Student: What is the target, and where does the binder sit?

Tutor: It is the chi subunit of DNA polymerase III from Tibeticola. A 72-residue minibinder is modelled against a short strand and the helices and loops around it. Structures and mutation effects alike come from computational prediction, not measurement.

Student: The target sequence is: MKPEVFFLLNAHDPTAQVCRVVRRMLTRGSTVAICANSERLSLIDRALWSADAQSFVPHCRSSVPEPLRRYTPVLLYEEREAAPPAETLIHLGATLAPGWSGFERVVEIVGDNPSSVAEARQLWRGYTAHGCKPQHHDLSLRAGGADA

The starting binder is: MKKIINNKVPENEKVMLGGVVAKNEESKKKIIDFLKKEPTLAIYEVEDDIIRILIKDPKDGEKIFKKIKLLQ

The two are predicted to dock like this:
């Protein structure tokens, strides 16, 4: 099985963009895994707890014990960890996330700086080499984002 | 000041993790005292300014989150 792959390009605030995608996926009834490095996961963790009061997002690290991992709809994991089960993967990073091919949907969040663009091109080549057909959306354009 | 309070979470219960970020140490103390009195949740872990709680229903979490904002 090959996931549907979407690149969200030119995210001015990648952490905030992750939070928006999480809320959209939860509204659709999808479980979510988020893969990033430790520092980025800490920012995401705090942002999800600090979002507007109307947006309470239960989440935890994938390393928490059962039954918490089983019932918490949003799971965070580091690039050195095994992927937890979920429908949607949201990823921030330079290399393909562990377990990426096991998700139904992958969302790659790409910052608006040159190094992020270079990393995104490398990821795109990796997905195409594995037979995926990635799509992209440019967040700097008004029509490209729900947040514009 | 990390505190693991609830290794006794029933394995057959649908529980999930919620949390709040305390603005400062004064707010943190108020929030913890408030949460200890709440019958619908348990404090799971306190790590620095983050207080993690066990919740069964996200709607209860939303109510608690709103009350906590008033304490900060």
């Amino acid at each position: 099985m090959k996931p549907e792959v979407f690149f969200l390009l030119n995210a001015h605030d990648p952490t905030a963009q992750v939070c928006r995608v999480v809320r959209r996926m939860l509204t659709r009834g999808s479980t979510v895994a988020i893969c990033a490095n430790s520092e980025r996961l800490s920012l995401i963790d705090r942002a999800l707890w600090s979002a507007d009061a109307q947006s309470f997002v239960p989440h935890c690290r994938s390393s928490v014990p059962e039954p918490l991992r089983r019932y918490t709809p949003v799971l965070l994991y580091e690039e050195r960890e095994a992927a937890p089960p979920a429908e949607t993967l949201i990823h921030l990073g330079a290399t393909l996330a562990p377990g990426w091919s096991g998700f139904e949907r992958v969302v790659e969040i790409v910052g608006d700086n040159p190094s992020s663009v270079a990393e995104a091109r490398q990821l795109w080549r990796g997905y195409t080499a594995h037979g995926c057909k990635p799509q992209h959306h440019d967040l700097s354009l008004r029509a490209g984002g729900a947040d514009a | 000041m990390k505190k693991i309070i609830n290794n006794k979470v029933p394995e057959n219960e649908k529980v999930m993790l919620g949390g709040v970020v305390a603005k400062n140490e004064e707010s943190k103390k108020k929030i913890i005292d408030f949460l200890k009195k709440e019958p619908t949740l348990a404090i799971y872990e306190v790590e620095d300014d983050i207080i993690r709680i066990l919740i069964k229903d996200p709607k209860d979490g939303e109510k608690i989150f709103k009350k906590i904002k008033l304490l900060q």

Binder D49, in a loop, forms a salt bridge with target R46. What does D to I at position 49 do?

Tutor: Predicted affinity decreases. Isoleucine only grazes target R46, and binder V21 loses target W49. The charge pair probably matters. The starting design remains the parent, meaning the best so far, on which each new design is built.

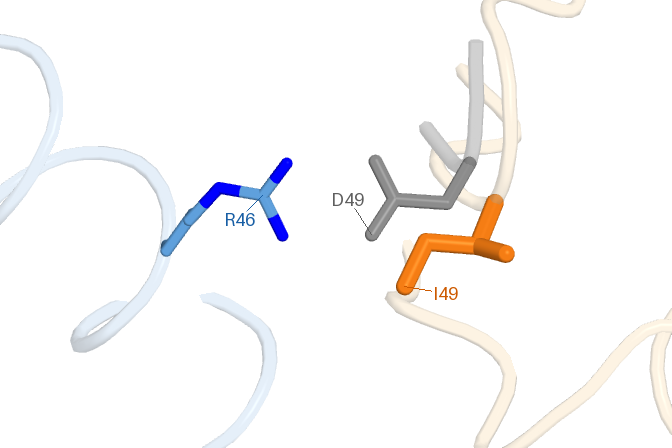
D to I at position 49 beside target R46, with the old side chain gray, the new one orange and target residues blue. In every panel, a dashed line is a polar contact in that particular model; only those that persist from model to model count as bonds in the text.

Student: What about E to V at position 11 with K to I at position 66? Binder loop residue E11 brushes target P67, while helical K66 has no steady contact.

Tutor: Predicted affinity drops sharply, and the binder cannot be placed reliably. The sparse contacts don't explain this, and neither mutation can be blamed alone.

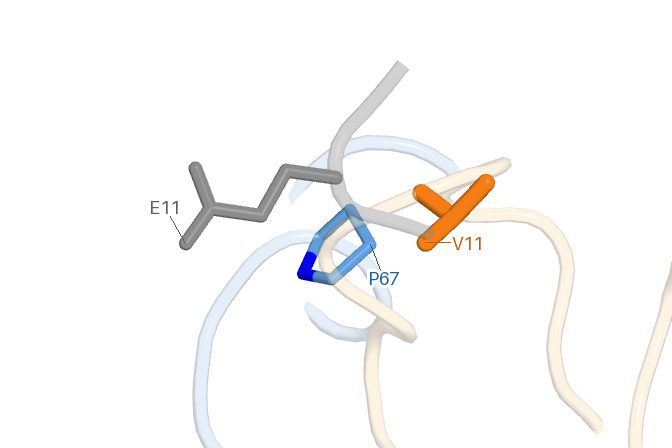
E to V at position 11, overlaid on the parent's pose near target P67.

Student: The binder's P58, in its second helix, barely reaches target F56. And P to K at position 58?

Tutor: Predicted affinity increases, so this becomes the parent. Lysine lies against target F56 and the target's own P58, suggesting that its long hydrocarbon stem reaches a surface proline cannot. The gain comes although binder L17 loses its backbone hydrogen bond to target H59.

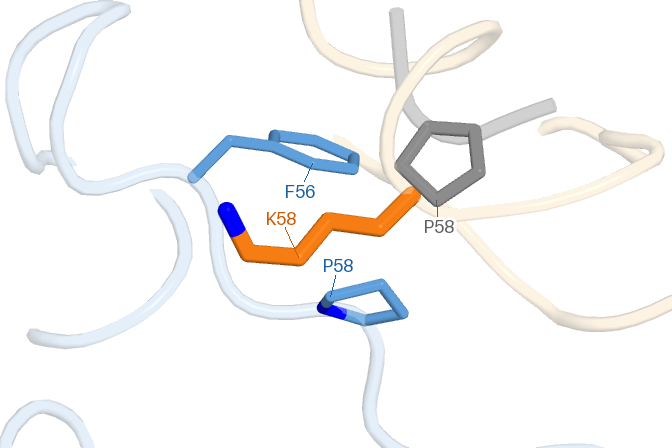
P to K at position 58, with target F56 and P58.

Student: Next is K to E at position 3 with L to I at position 17. Binder K3, in the first strand, has no steady contact; L17, in the second, rests on target C60 and L68.

Tutor: The pair raises predicted affinity, and both are carried forward. Binder I17 packs against target H59 and C60, with backbone hydrogen bonds to H59 and T72. A beta-branched residue may steady this strand pairing, though the two mutations' effects aren't separated.

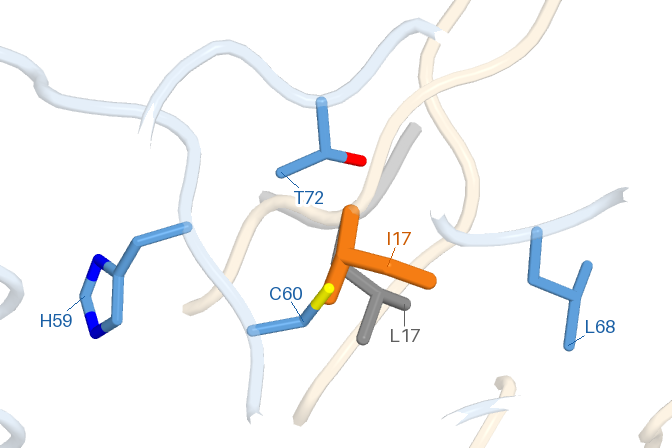
L to I at position 17, with target H59, C60, L68 and T72.

Student: How about V to A at position 15 with Y to F at position 44? Binder loop residue V15 skims target P67, L68 and Y71, and Y44, in the third strand, leans on target L68.

Tutor: There is a large decrease in predicted affinity. Alanine keeps the light contacts, but phenylalanine leaves target L68. Binder M16 also loses target Y71, and binder K58 loses target P58. Either mutation might loosen the surrounding packing.

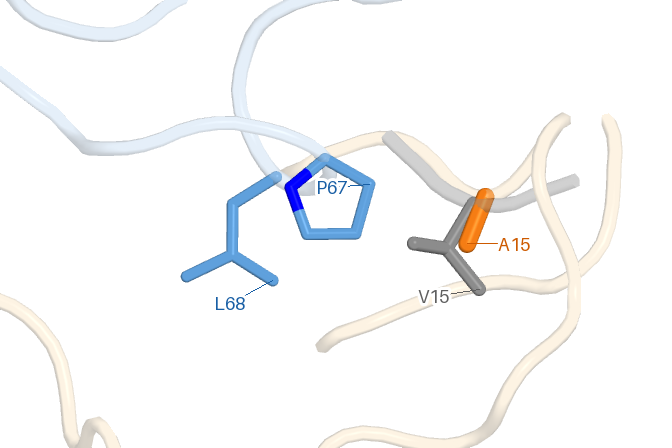
V to A at position 15, with target P67 and L68.

Student: Binder M16, in the second strand, nestles among target P58, Y71, T72 and P73. What follows from M to E at position 16?

Tutor: Predicted affinity falls steeply, with no dependable binding pose. This largely nonpolar pocket probably resists burying a charge.

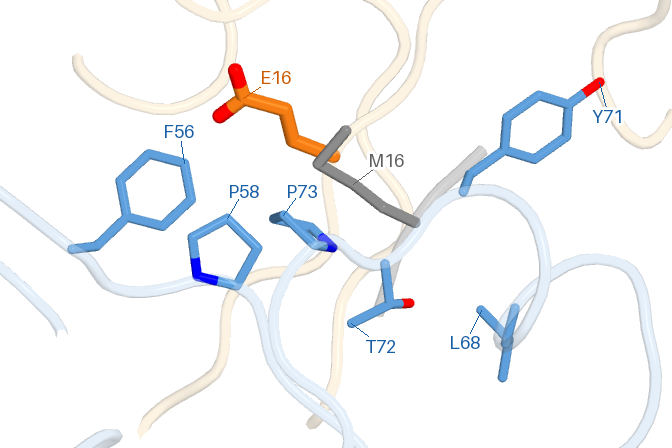
M to E at position 16, with target residues including P58, Y71, T72 and P73.

Student: Binder F65, in the second helix, contacts target A51 and F56. What about F to Y at position 65?

Tutor: Predicted affinity is about unchanged, and the parent stays. Tyrosine hydrogen-bonds to the backbone of target A51 and packs against D52 and A53 instead of F56, apparently an even trade.

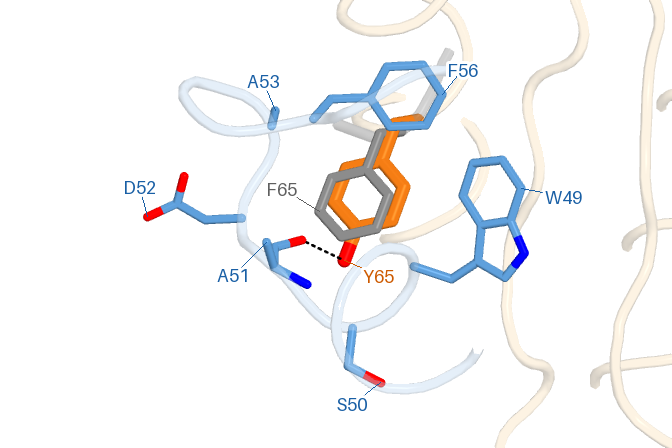
F to Y at position 65, with target residues including A51, D52, A53 and F56.

Student: Consider R to S at position 52 with E to V at position 62. Binder R52, in the fourth strand, forms a salt bridge with target D45, and helical E62 rests on target F56.

Tutor: Together they lower predicted affinity. Serine loses the bridge, valine contacts target A53 instead, and binder K58 leaves target P58. Any of these changes could contribute.

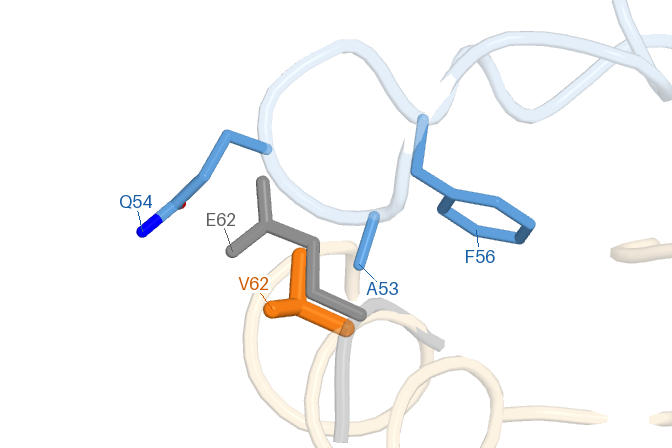
E to V at position 62, with target A53, Q54 and F56.

Student: What of V to D at position 15, where valine lightly touches target P67, L68 and Y71?

Tutor: Predicted affinity decreases greatly, and no reliable pose emerges. Aspartate probably suits these nonpolar neighbours poorly.

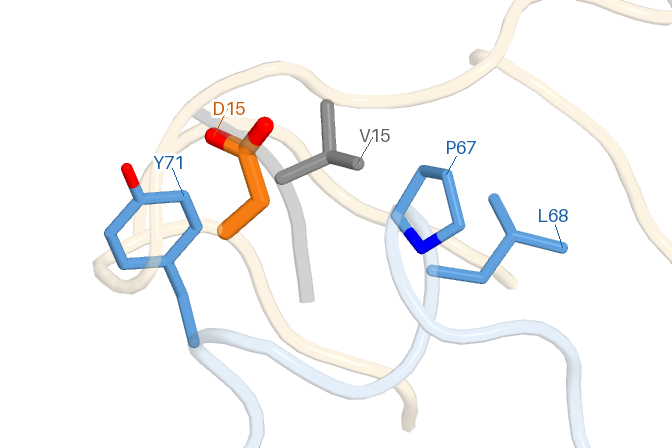
V to D at position 15, overlaid on the parent's pose near target P67, L68 and Y71.

Student: Binder loop residue N7 grazes target L68. What happens with N to A at position 7?

Tutor: Predicted affinity holds roughly level, so the parent is kept. Alanine has no steady contact, suggesting that the original one contributes little.

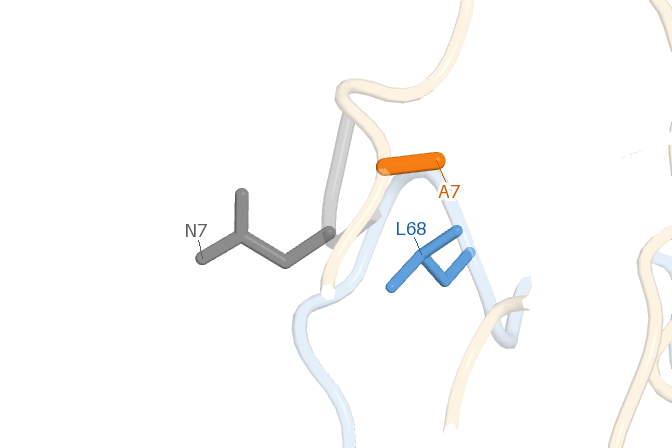
N to A at position 7, with target L68.

Student: And M to S at position 16 with V to T at position 46? The methionine sits against target P58, Y71, T72 and P73; the valine, in the third strand, has no steady contact.

Tutor: Predicted affinity plunges, leaving the binder's placement uncertain. Serine is probably too small and polar for the pocket, consistent with the glutamate result, although threonine may contribute.

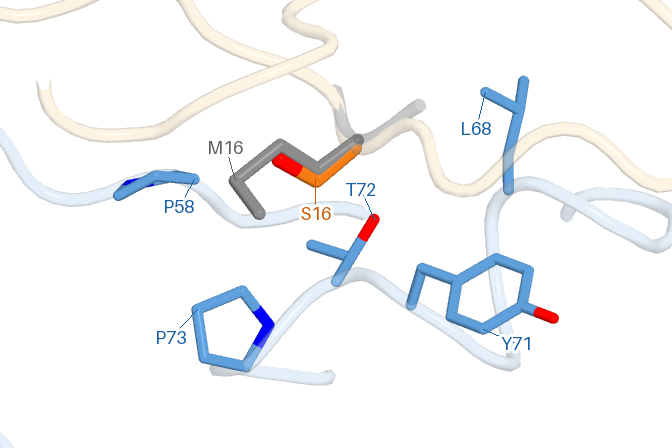
M to S at position 16, with target P58, L68, Y71, T72 and P73.

Student: Binder K58 lies against target P58. What does K to P at position 58 do in this parent?

Tutor: The reversal decreases predicted affinity. Proline only brushes target F56. Although binder I17 and V21 gain contacts, the result again suggests that lysine's reach is useful.

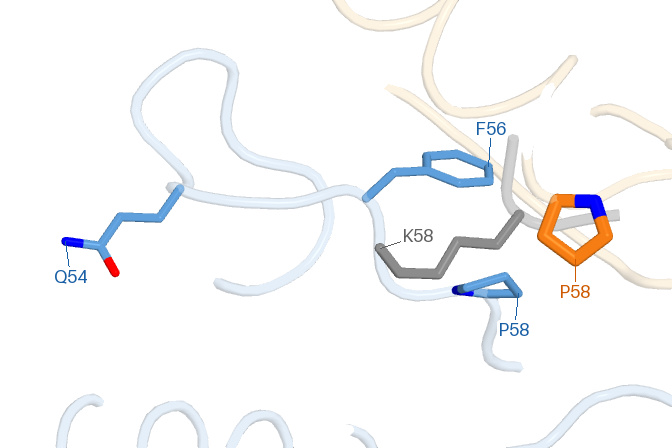
K to P at position 58, with target Q54, F56 and P58.

Student: Take I to V at position 17 with F to M at position 65. The isoleucine contacts target H59 and C60 and hydrogen-bonds to H59 and T72; the phenylalanine touches target A51 and F56.

Tutor: Predicted affinity hardly moves, and neither is kept. Valine preserves those contacts and adds target L68, while methionine retains target F56. Both seem acceptable hydrophobic substitutes, at least together.

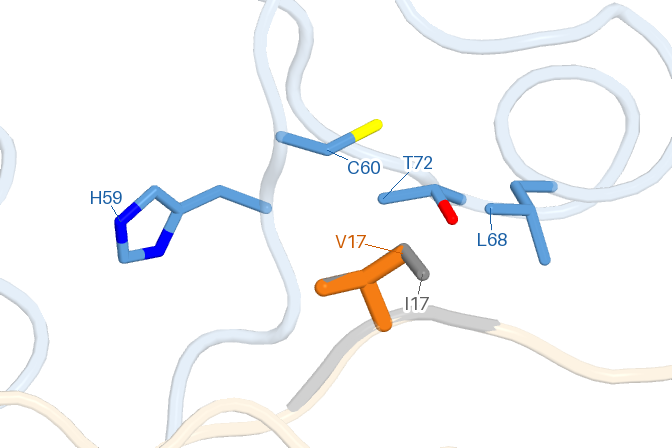
I to V at position 17, with target H59, C60, L68 and T72.

Student: Binder A42, in a loop, has no steady target contact. What about A to R at position 42?

Tutor: Predicted affinity increases, making this the parent. Arginine has no steady target partner either, so the contacts don't explain the gain.

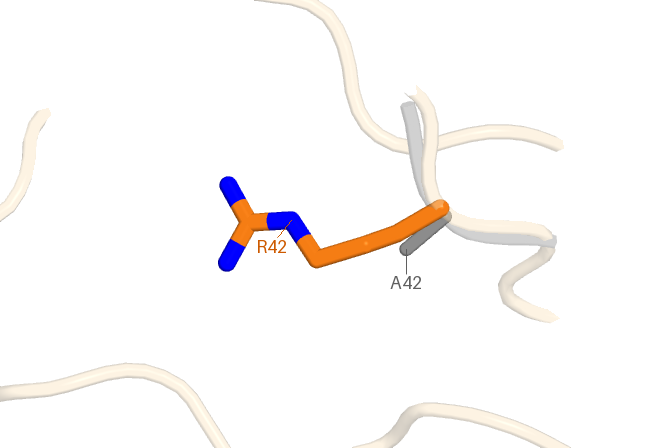
A to R at position 42, with no target residue near enough to draw.

Student: Binder G19, in the second strand, just reaches target W49 and F56. And G to D at position 19?

Tutor: A large loss of predicted affinity follows. Aspartate touches and hydrogen-bonds to target H59 but sits near the negative target D45. Neighbouring strand residues gain contacts, while binder L54 loses target L68, and binder I55 and K58 lose target P58. Repulsion and added bulk probably shift the fit.

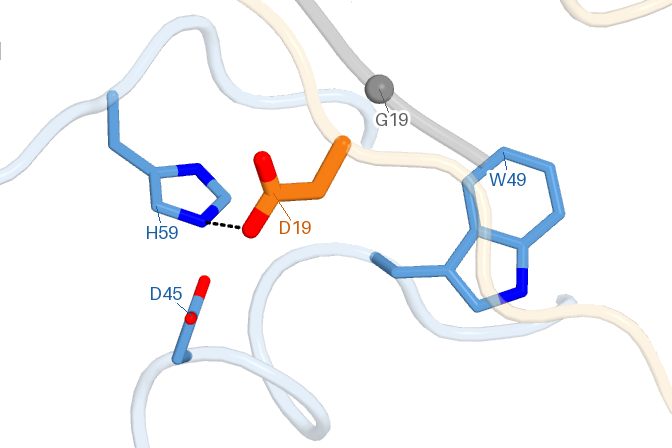
G to D at position 19, with target D45, W49 and H59.

Student: Binder I17 rests on target C60, with backbone hydrogen bonds to target H59 and T72. How does I to Y at position 17 fare?

Tutor: Predicted affinity decreases sharply. Tyrosine keeps those contacts and adds target L68, but binder F65 loses target D52 and A53, and binder K66 loses target A53. The bulky ring may displace the binder's helix from the target.

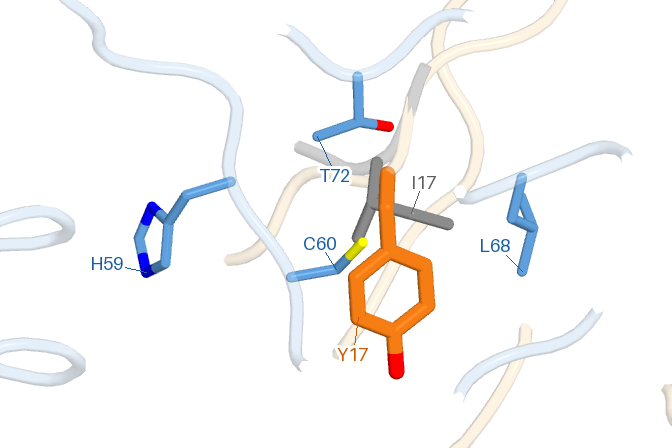
I to Y at position 17, with target H59, C60, L68 and T72.

Student: What if I to Y at position 17 comes with E to V at position 62? The isoleucine has those same partners, and the glutamate rests on target F56.

Tutor: Against the parent, predicted affinity again falls steeply. Tyrosine contacts target W49, C60 and L68 without the backbone hydrogen bonds, and valine moves to target Q54. Binder Y44, I55 and K58 lose packing too, suggesting a shifted interface.

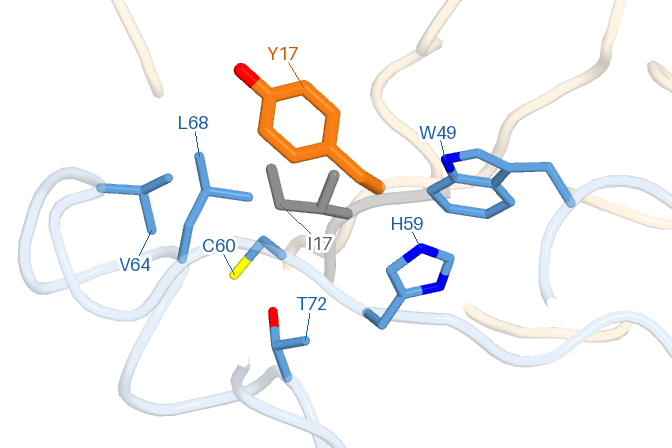
I to Y at position 17, with target W49, H59, C60, V64, L68 and T72.

Student: Which design is best overall?

Tutor: The one carrying K to E at position 3, L to I at position 17, A to R at position 42 and P to K at position 58. Its predicted affinity is far above the starting design's, and its interface is confidently modelled.

Its sequence is: MKEIINNKVPENEKVMIGGVVAKNEESKKKIIDFLKKEPTLRIYEVEDDIIRILIKDKKDGEKIFKKIKLLQ

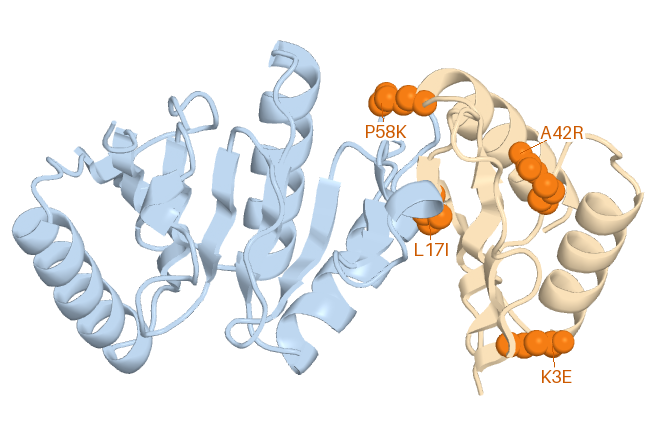
The final complex, with the target pale blue, the binder pale orange and side chains that differ from the start as orange spheres.

Student: So what does this target want from a binder?

Tutor: The predictions favor a strand paired with target H59, carrying methionine at binder position 16 for the pocket around target P58, Y71 and T72, and a compact branched residue at binder position 17, isoleucine or perhaps valine. In the binder's helix, they favor lysine over proline at 58 and accept several large side chains at 65. Arginine at 42 helps for unclear reasons.

They also favor keeping binder D49 opposite target R46 and, on evidence from paired mutations only, binder R52 opposite target D45, binder Y44 on target L68 and binder E62 on target F56. They disfavor negative charge at binder positions 15, 16 and 19, tyrosine at 17, and probably a small polar residue at 16.